# Shaping a minibinder against an archaeal phosphodiesterase

Let's begin with a phenylalanine. It sits on a strand of our target, an RNA 2',3'-cyclic phosphodiesterase from Candidatus Nanohaloarchaea, and several side chains of a 68-residue helical minibinder gather around its ring.

Here is the target, possibly one domain of the full protein: MVRAFSAIDIEKEEVLGKLERYQRNLDLGFSTVSTDKMHITLEFFQDIDQKQISKIQQALESVEIQPFKLELKSVGAFPSEDHIRVIWADVKSEKIYRLYRQSKLHNVSSDNKHNFKPHVTLLRAESVSPGKKAKLKKTIKDHKQTTFGTIEVDKIKLFESSINQKSSTYTEISTHHL

And here is the starting binder: SREERLRELIREFFEAVERGDRERVYELADEIADEMDDGEEEDAFLVVLQFQGEDEAVKFLKKVEERL

In silico complex, binder last:
């Protein structure tokens, strides 16, 4: 049994540079996502076996959408802007929702009612002092119109996520070209 | 241990959801996120809580608890 996720890697150096610059400018000492791990998660899979991995790969291979471009623009927070744990870059695309729907594992208890929220995780904050909380809120407000650039989506990767404390190791299981 | 702390926090989360204590639910979500060891699972939990609601977050955390 492993944890896994399907994702689009962020590979364009110009975009990665802008995301990294945002992280550096914030400089609050929180855990930041390294640029070689930046991605847009499509679906997270809790505790799956090899049989389920094969079904997921079949679903990813069945995707019919052709390559498309999307824009990374704006920042937001999980679980809310009043309770900031994660700061993320937003994804502006209609086609990523079609990609998500085509890529879903059809028999994922099938009643998976998760709303899809495409995003690129930039940092994870632990216990936030009032001063740091205000700075996090300010950076979100100040960057609602900031663009990080455009990427082309031409493949989906399936990763295994390993059990390391906050220093996640992603091992590629497969790549599926659009 | 981290696992014992996480199990305790998850059970408190279930109780807070059951009694409708939304502010406590969010406080516990923050503490649960601190104890999780996988950033993708943490992000997935927080997305579920924010966009799908507390009942779906309970289902998510039951699978986390079963692994512990």

That phenylalanine is the target's F78. Every structure and every shift in binding you'll hear about is computed, and none is checked by experiment. A script makes each candidate by changing the best design so far, which we'll call the parent sequence.

## The third helix and its surroundings

We start with E42Y, D43G, F51S and F60Y together. In the parent sequence, E42 pairs with target R85, D43 bonds to target T121 and R124, F51 touches target F78, N115 and K117, and F60 meets target F44 and Q46. This mutant should bind far less avidly. It yields no trustworthy pose, so we can't single out a culprit, and we discard it.

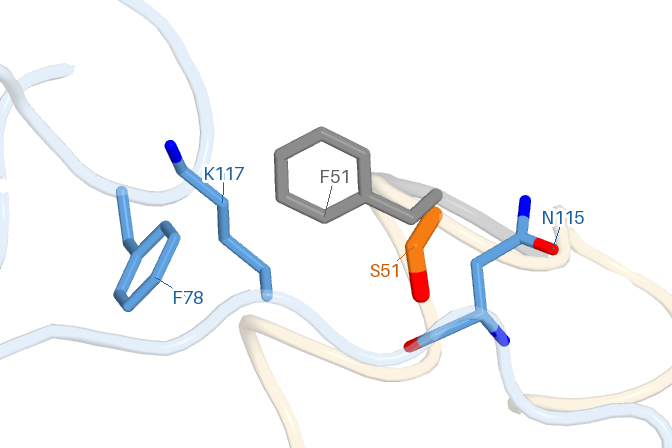
F51S, laid onto the earlier pose near F78, N115 and K117, with the old side chain gray, the new one orange and target residues blue. In every panel, a dashed line is a polar contact in that particular model; some don't hold up in repeat predictions, and the text doesn't count them.

Next is D37L, in a binder loop, where the aspartate forms a salt bridge with target R3 and leans on I163. Here the change keeps predicted binding about steady. Leucine holds on to I163 without the bridge, so that charge pair seems dispensable. We keep the parent sequence.

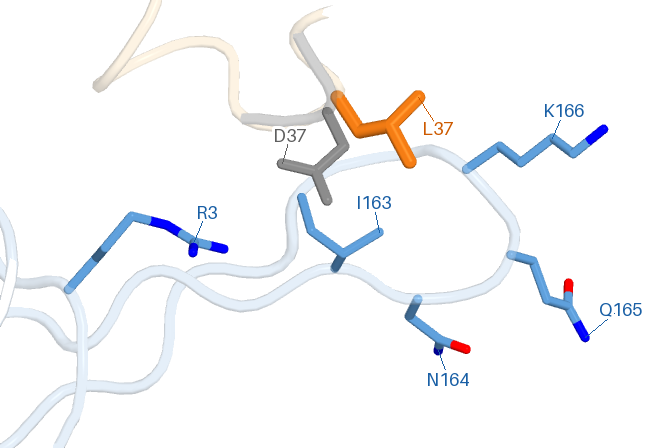
D37L beside target R3 and I163.

Now take F51Y alone, on the third helix. The phenylalanine rests against target F78 and K117, with a backbone hydrogen bond to N115. The predicted outcome is an improvement. Tyrosine preserves those contacts and also packs against N115, perhaps because a ring with a polar tip suits this partly polar patch. This becomes the parent sequence.

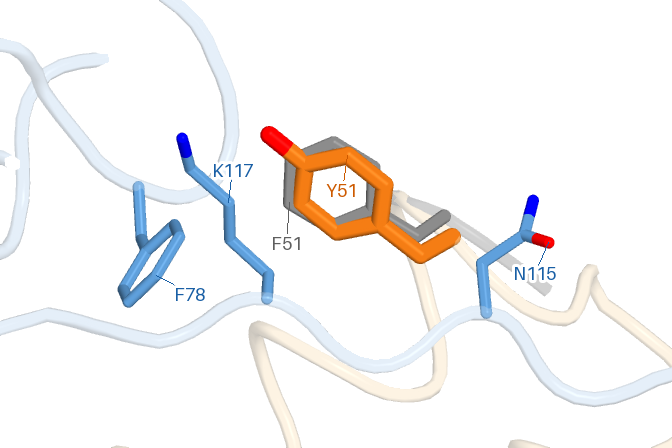
F51Y with target F78, N115 and K117.

One turn back, V47W replaces a valine that touches target F78. The computed effect on binding is unfavorable. Tryptophan reaches on to target N115 and F116, but binder L46 loses F78, so the bulky ring may be crowding its neighbors. Valine stays.

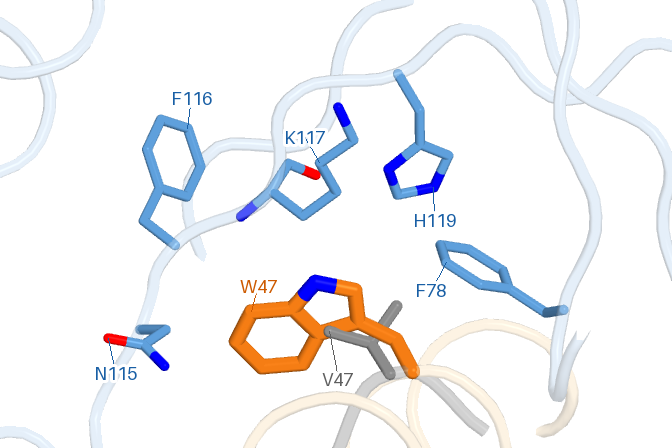
V47W among target F78, N115 and F116.

## The fourth helix

F60H changes the binder ring that lies against target F44 and Q46 and makes a backbone hydrogen bond to the latter. It is expected to weaken binding. Histidine finds no lasting contact, and binder K63 slips off Q46 too. A smaller, more polar ring probably covers this surface poorly, and we drop it.

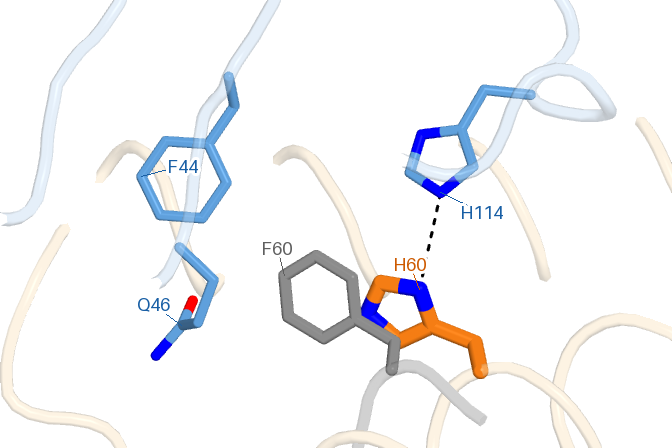
F60H near target F44, Q46 and H114.

F60S changes that same phenylalanine, again at target F44 and Q46. This mutant should bind much less avidly than the parent sequence. Serine also fails to hold the target, and its steeper loss suggests a need for hydrophobic bulk. We keep F60.

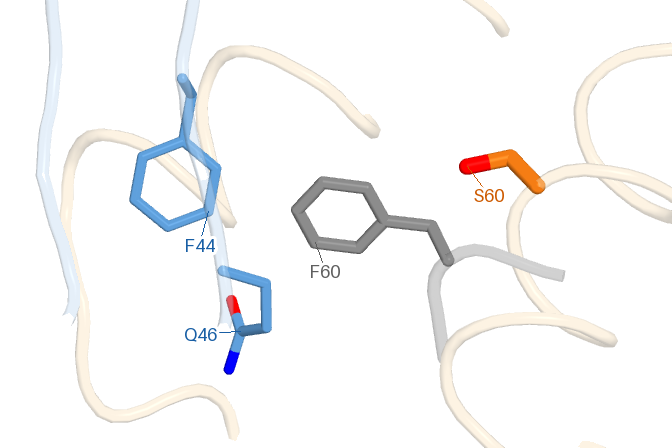
F60S facing target F44 and Q46.

E56Q takes the charge off a glutamate resting on target H114. Here modelled binding holds about level. Glutamine only grazes H114, so that contact probably contributes little. The change isn't carried forward.

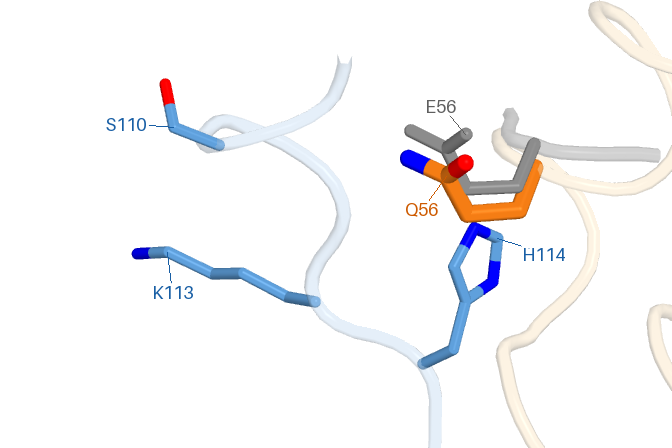
E56Q near target S110, K113 and H114.

With K63R, we change a lysine that lies against target Q46. The predicted result for target engagement is essentially no change. Arginine, similarly long and positive, makes the same contact, and lysine remains.

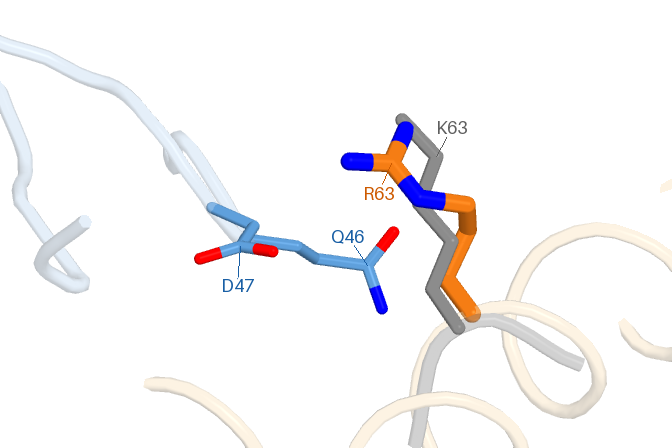
K63R beside target Q46 and D47.

## Around the target's arginines

The next candidate combines D38N, D43H, Y51E and Q52R. Binder D38 contacts target R3, S161 and I163, and D43 bonds to T121 and R124. Binder Y51 lies against target F78, N115 and K117, while Q52 hydrogen-bonds to H114. The combined effect on binding is computed to be unfavorable.

N38 loses the salt bridge to target R3, H43 shifts to F78 and H119, E51 keeps only a bond to the N115 backbone, and R52 moves to N112. Losing the ring at binder position 51 is a plausible cause, but nothing isolates it. We adopt none of these.

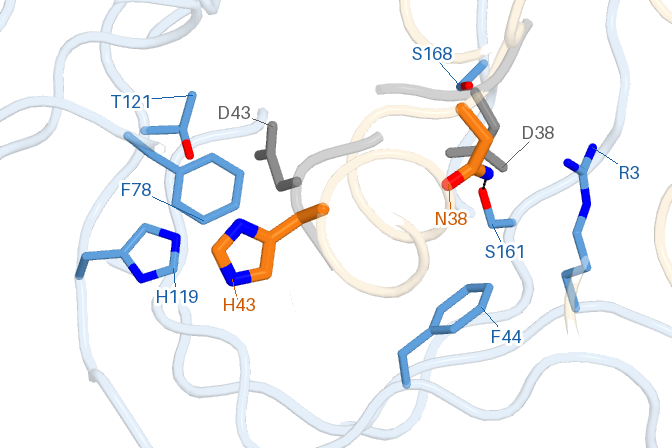
D38N and D43H with target R3, F78, H119, T121 and S161.

E42M replaces a third-helix glutamate that pairs with target R85. It is expected to leave binding about as it is. Methionine settles against target R124 instead, possibly trading a charge pair for comparable packing. The parent sequence stands.

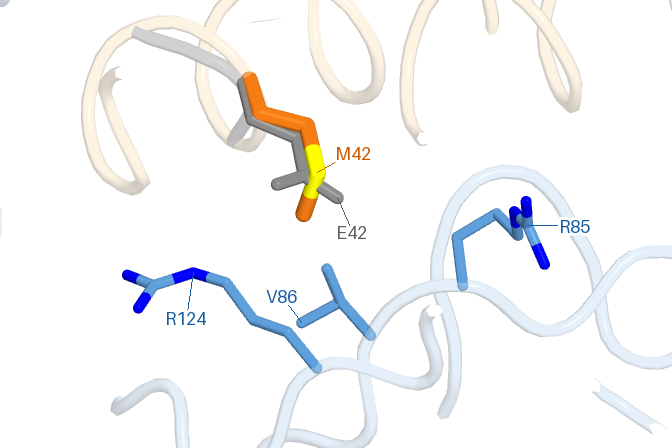
E42M near target R85, V86 and R124.

On the second helix, D34S changes an aspartate that bridges to target R85 and hydrogen-bonds to S127. This mutant should bind much as the parent sequence does. Serine merely brushes R85, while binder E42 gains a bridge to target R124 that may compensate. We stay with aspartate.

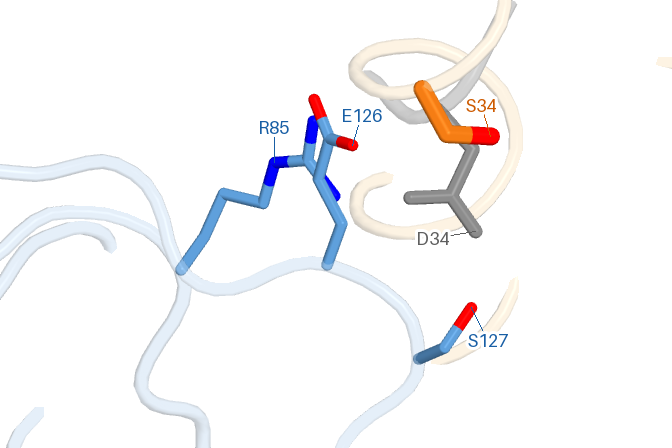
D34S beside target R85, E126 and S127.

A turn earlier, D30E lengthens another aspartate that packs against and pairs with target R85. Here the change raises predicted binding. Glutamate turns to target H83, packing and hydrogen-bonding there, and binder E23 bonds to H83 as well. The extra methylene probably brings that loop within reach. This is our new parent sequence.

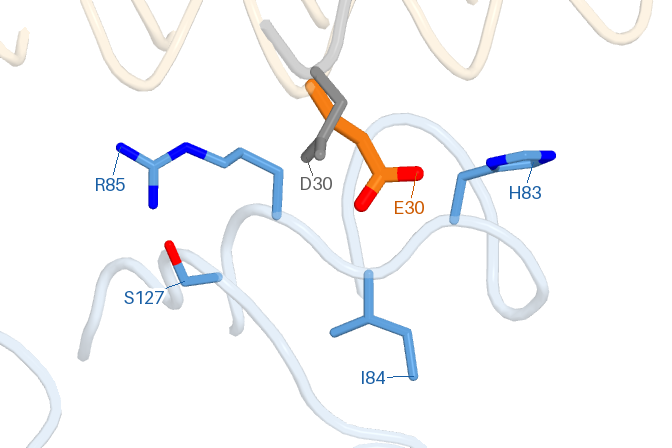
D30E with target H83 and R85.

Back in the binder loop, D38F replaces an aspartate bonded to target R3 and S161. The modelled outcome is no real change. The ring spreads across target R3, F5, F44, S161, S168 and Y170, but its packing may only repay the lost polar bonds. We don't take it forward.

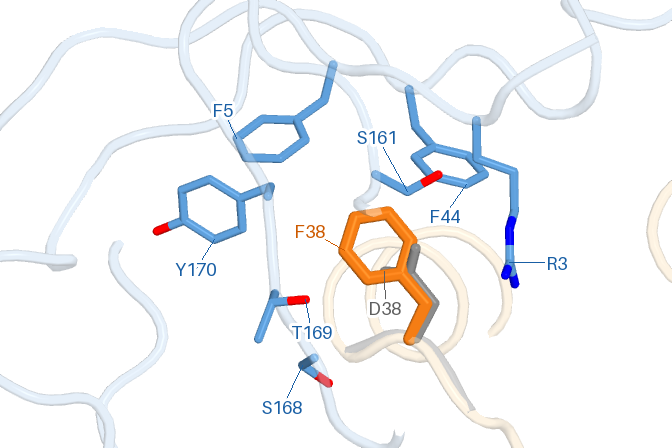
D38F among target R3, F5, F44, S161 and Y170.

## Along the third helix

V48T changes a valine with no lasting target contact. Its computed effect on binding is about nil. The similarly sized threonine doesn't engage the target either, and valine stays.

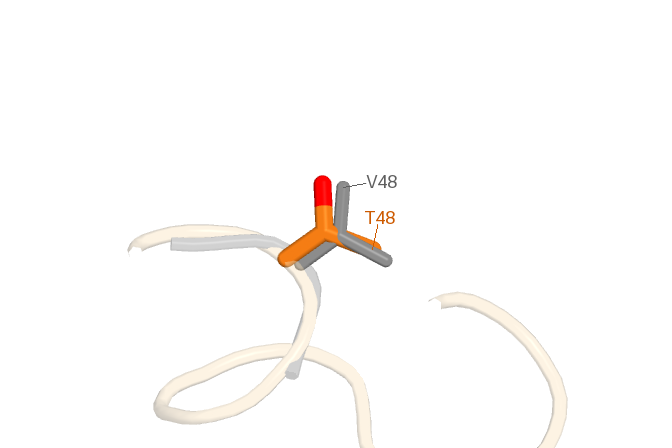
V48T, with no target residue close enough to draw.

E40D shortens a glutamate that nestles among target F5, H39, F44 and Y170 and hydrogen-bonds to H39 and T41. It is expected to leave binding roughly as it is. Aspartate keeps the H39 bond and swaps T41 for Y170, so the pocket seems to accept either acid. We retain E40.

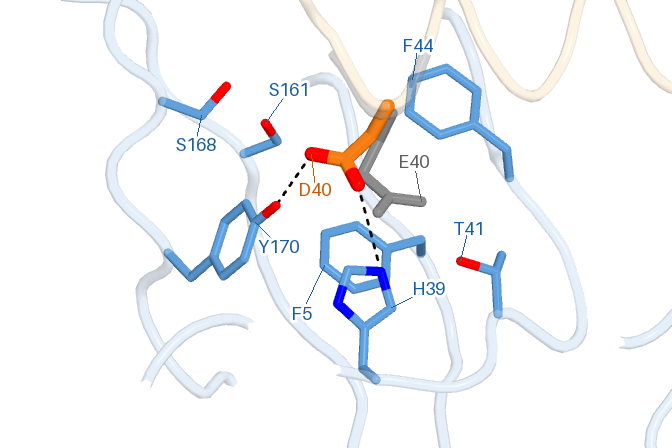
E40D with target F5, H39, T41, F44 and Y170.

Now consider E42V, D43A, L46F and K63M together. Binder E42 pairs with target R85 and R124, and D43 bonds to T121 and R124. Binder L46 touches target F78, P79 and R85, while K63, on the fourth helix, meets target Q46. This mutant should bind more avidly than the parent sequence.

V42 just skims target V86 and R124, A43 sits against F78, and F46 and M63 keep their predecessors' partners. Binder E30 also gains target P79 and a salt bridge to R85. A more hydrophobic face around F78 may explain the gain, though no single change can claim it. We keep all four.

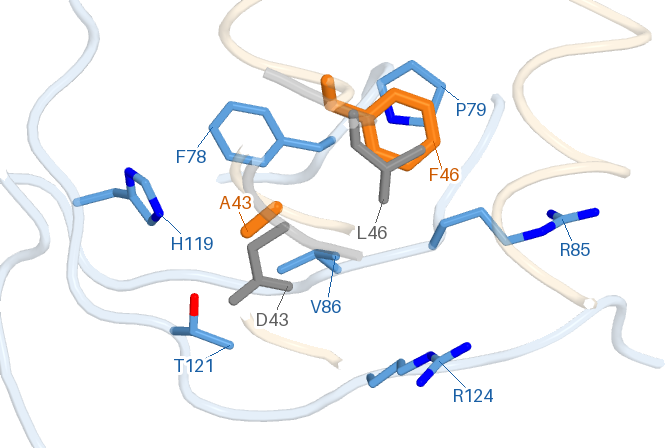
L46F and D43A near target F78, P79, R85, T121 and R124.

## What the target wants

That candidate is the best overall, carrying D30E, E42V, D43A, L46F, F51Y and K63M. Its modelled interface is confident, and it is predicted to bind far better than the start.

Here is its sequence: SREERLRELIREFFEAVERGDRERVYELAEEIADEMDDGEEVAAFFVVLQYQGEDEAVKFLKMVEERL

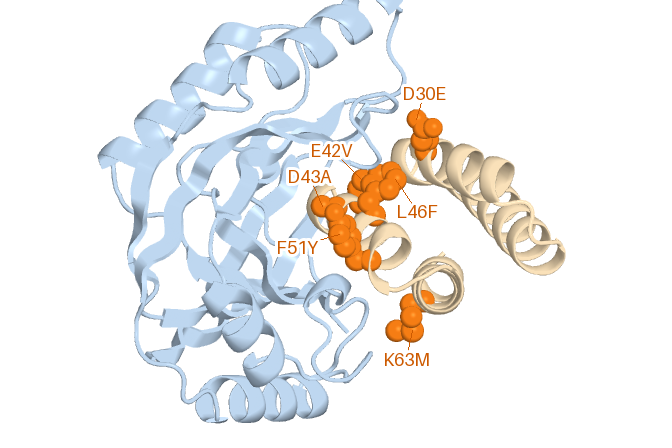
The final complex, with the target pale blue, the binder pale orange and side chains that differ from the start as orange spheres.

The predictions favor a hydrophobic face around target F78, built from binder A43, F46 and V47, with the first two supported only as part of a group. They favor tyrosine at binder position 51, beside target N115 and K117, and phenylalanine at 60, against target F44 and Q46. At binder position 30 they prefer glutamate, long enough to reach target H83.

Binder position 40 accepts either acid next to target H39. Positions 34, 37, 38, 42, 48, 56 and 63 each tolerate the single change tried there, so individual salt bridges look negotiable.

What the predictions advise against is tryptophan at binder position 47 and a smaller, polar side chain at 60. Removing the ring at 51 also looks risky, though that is tested only alongside other changes.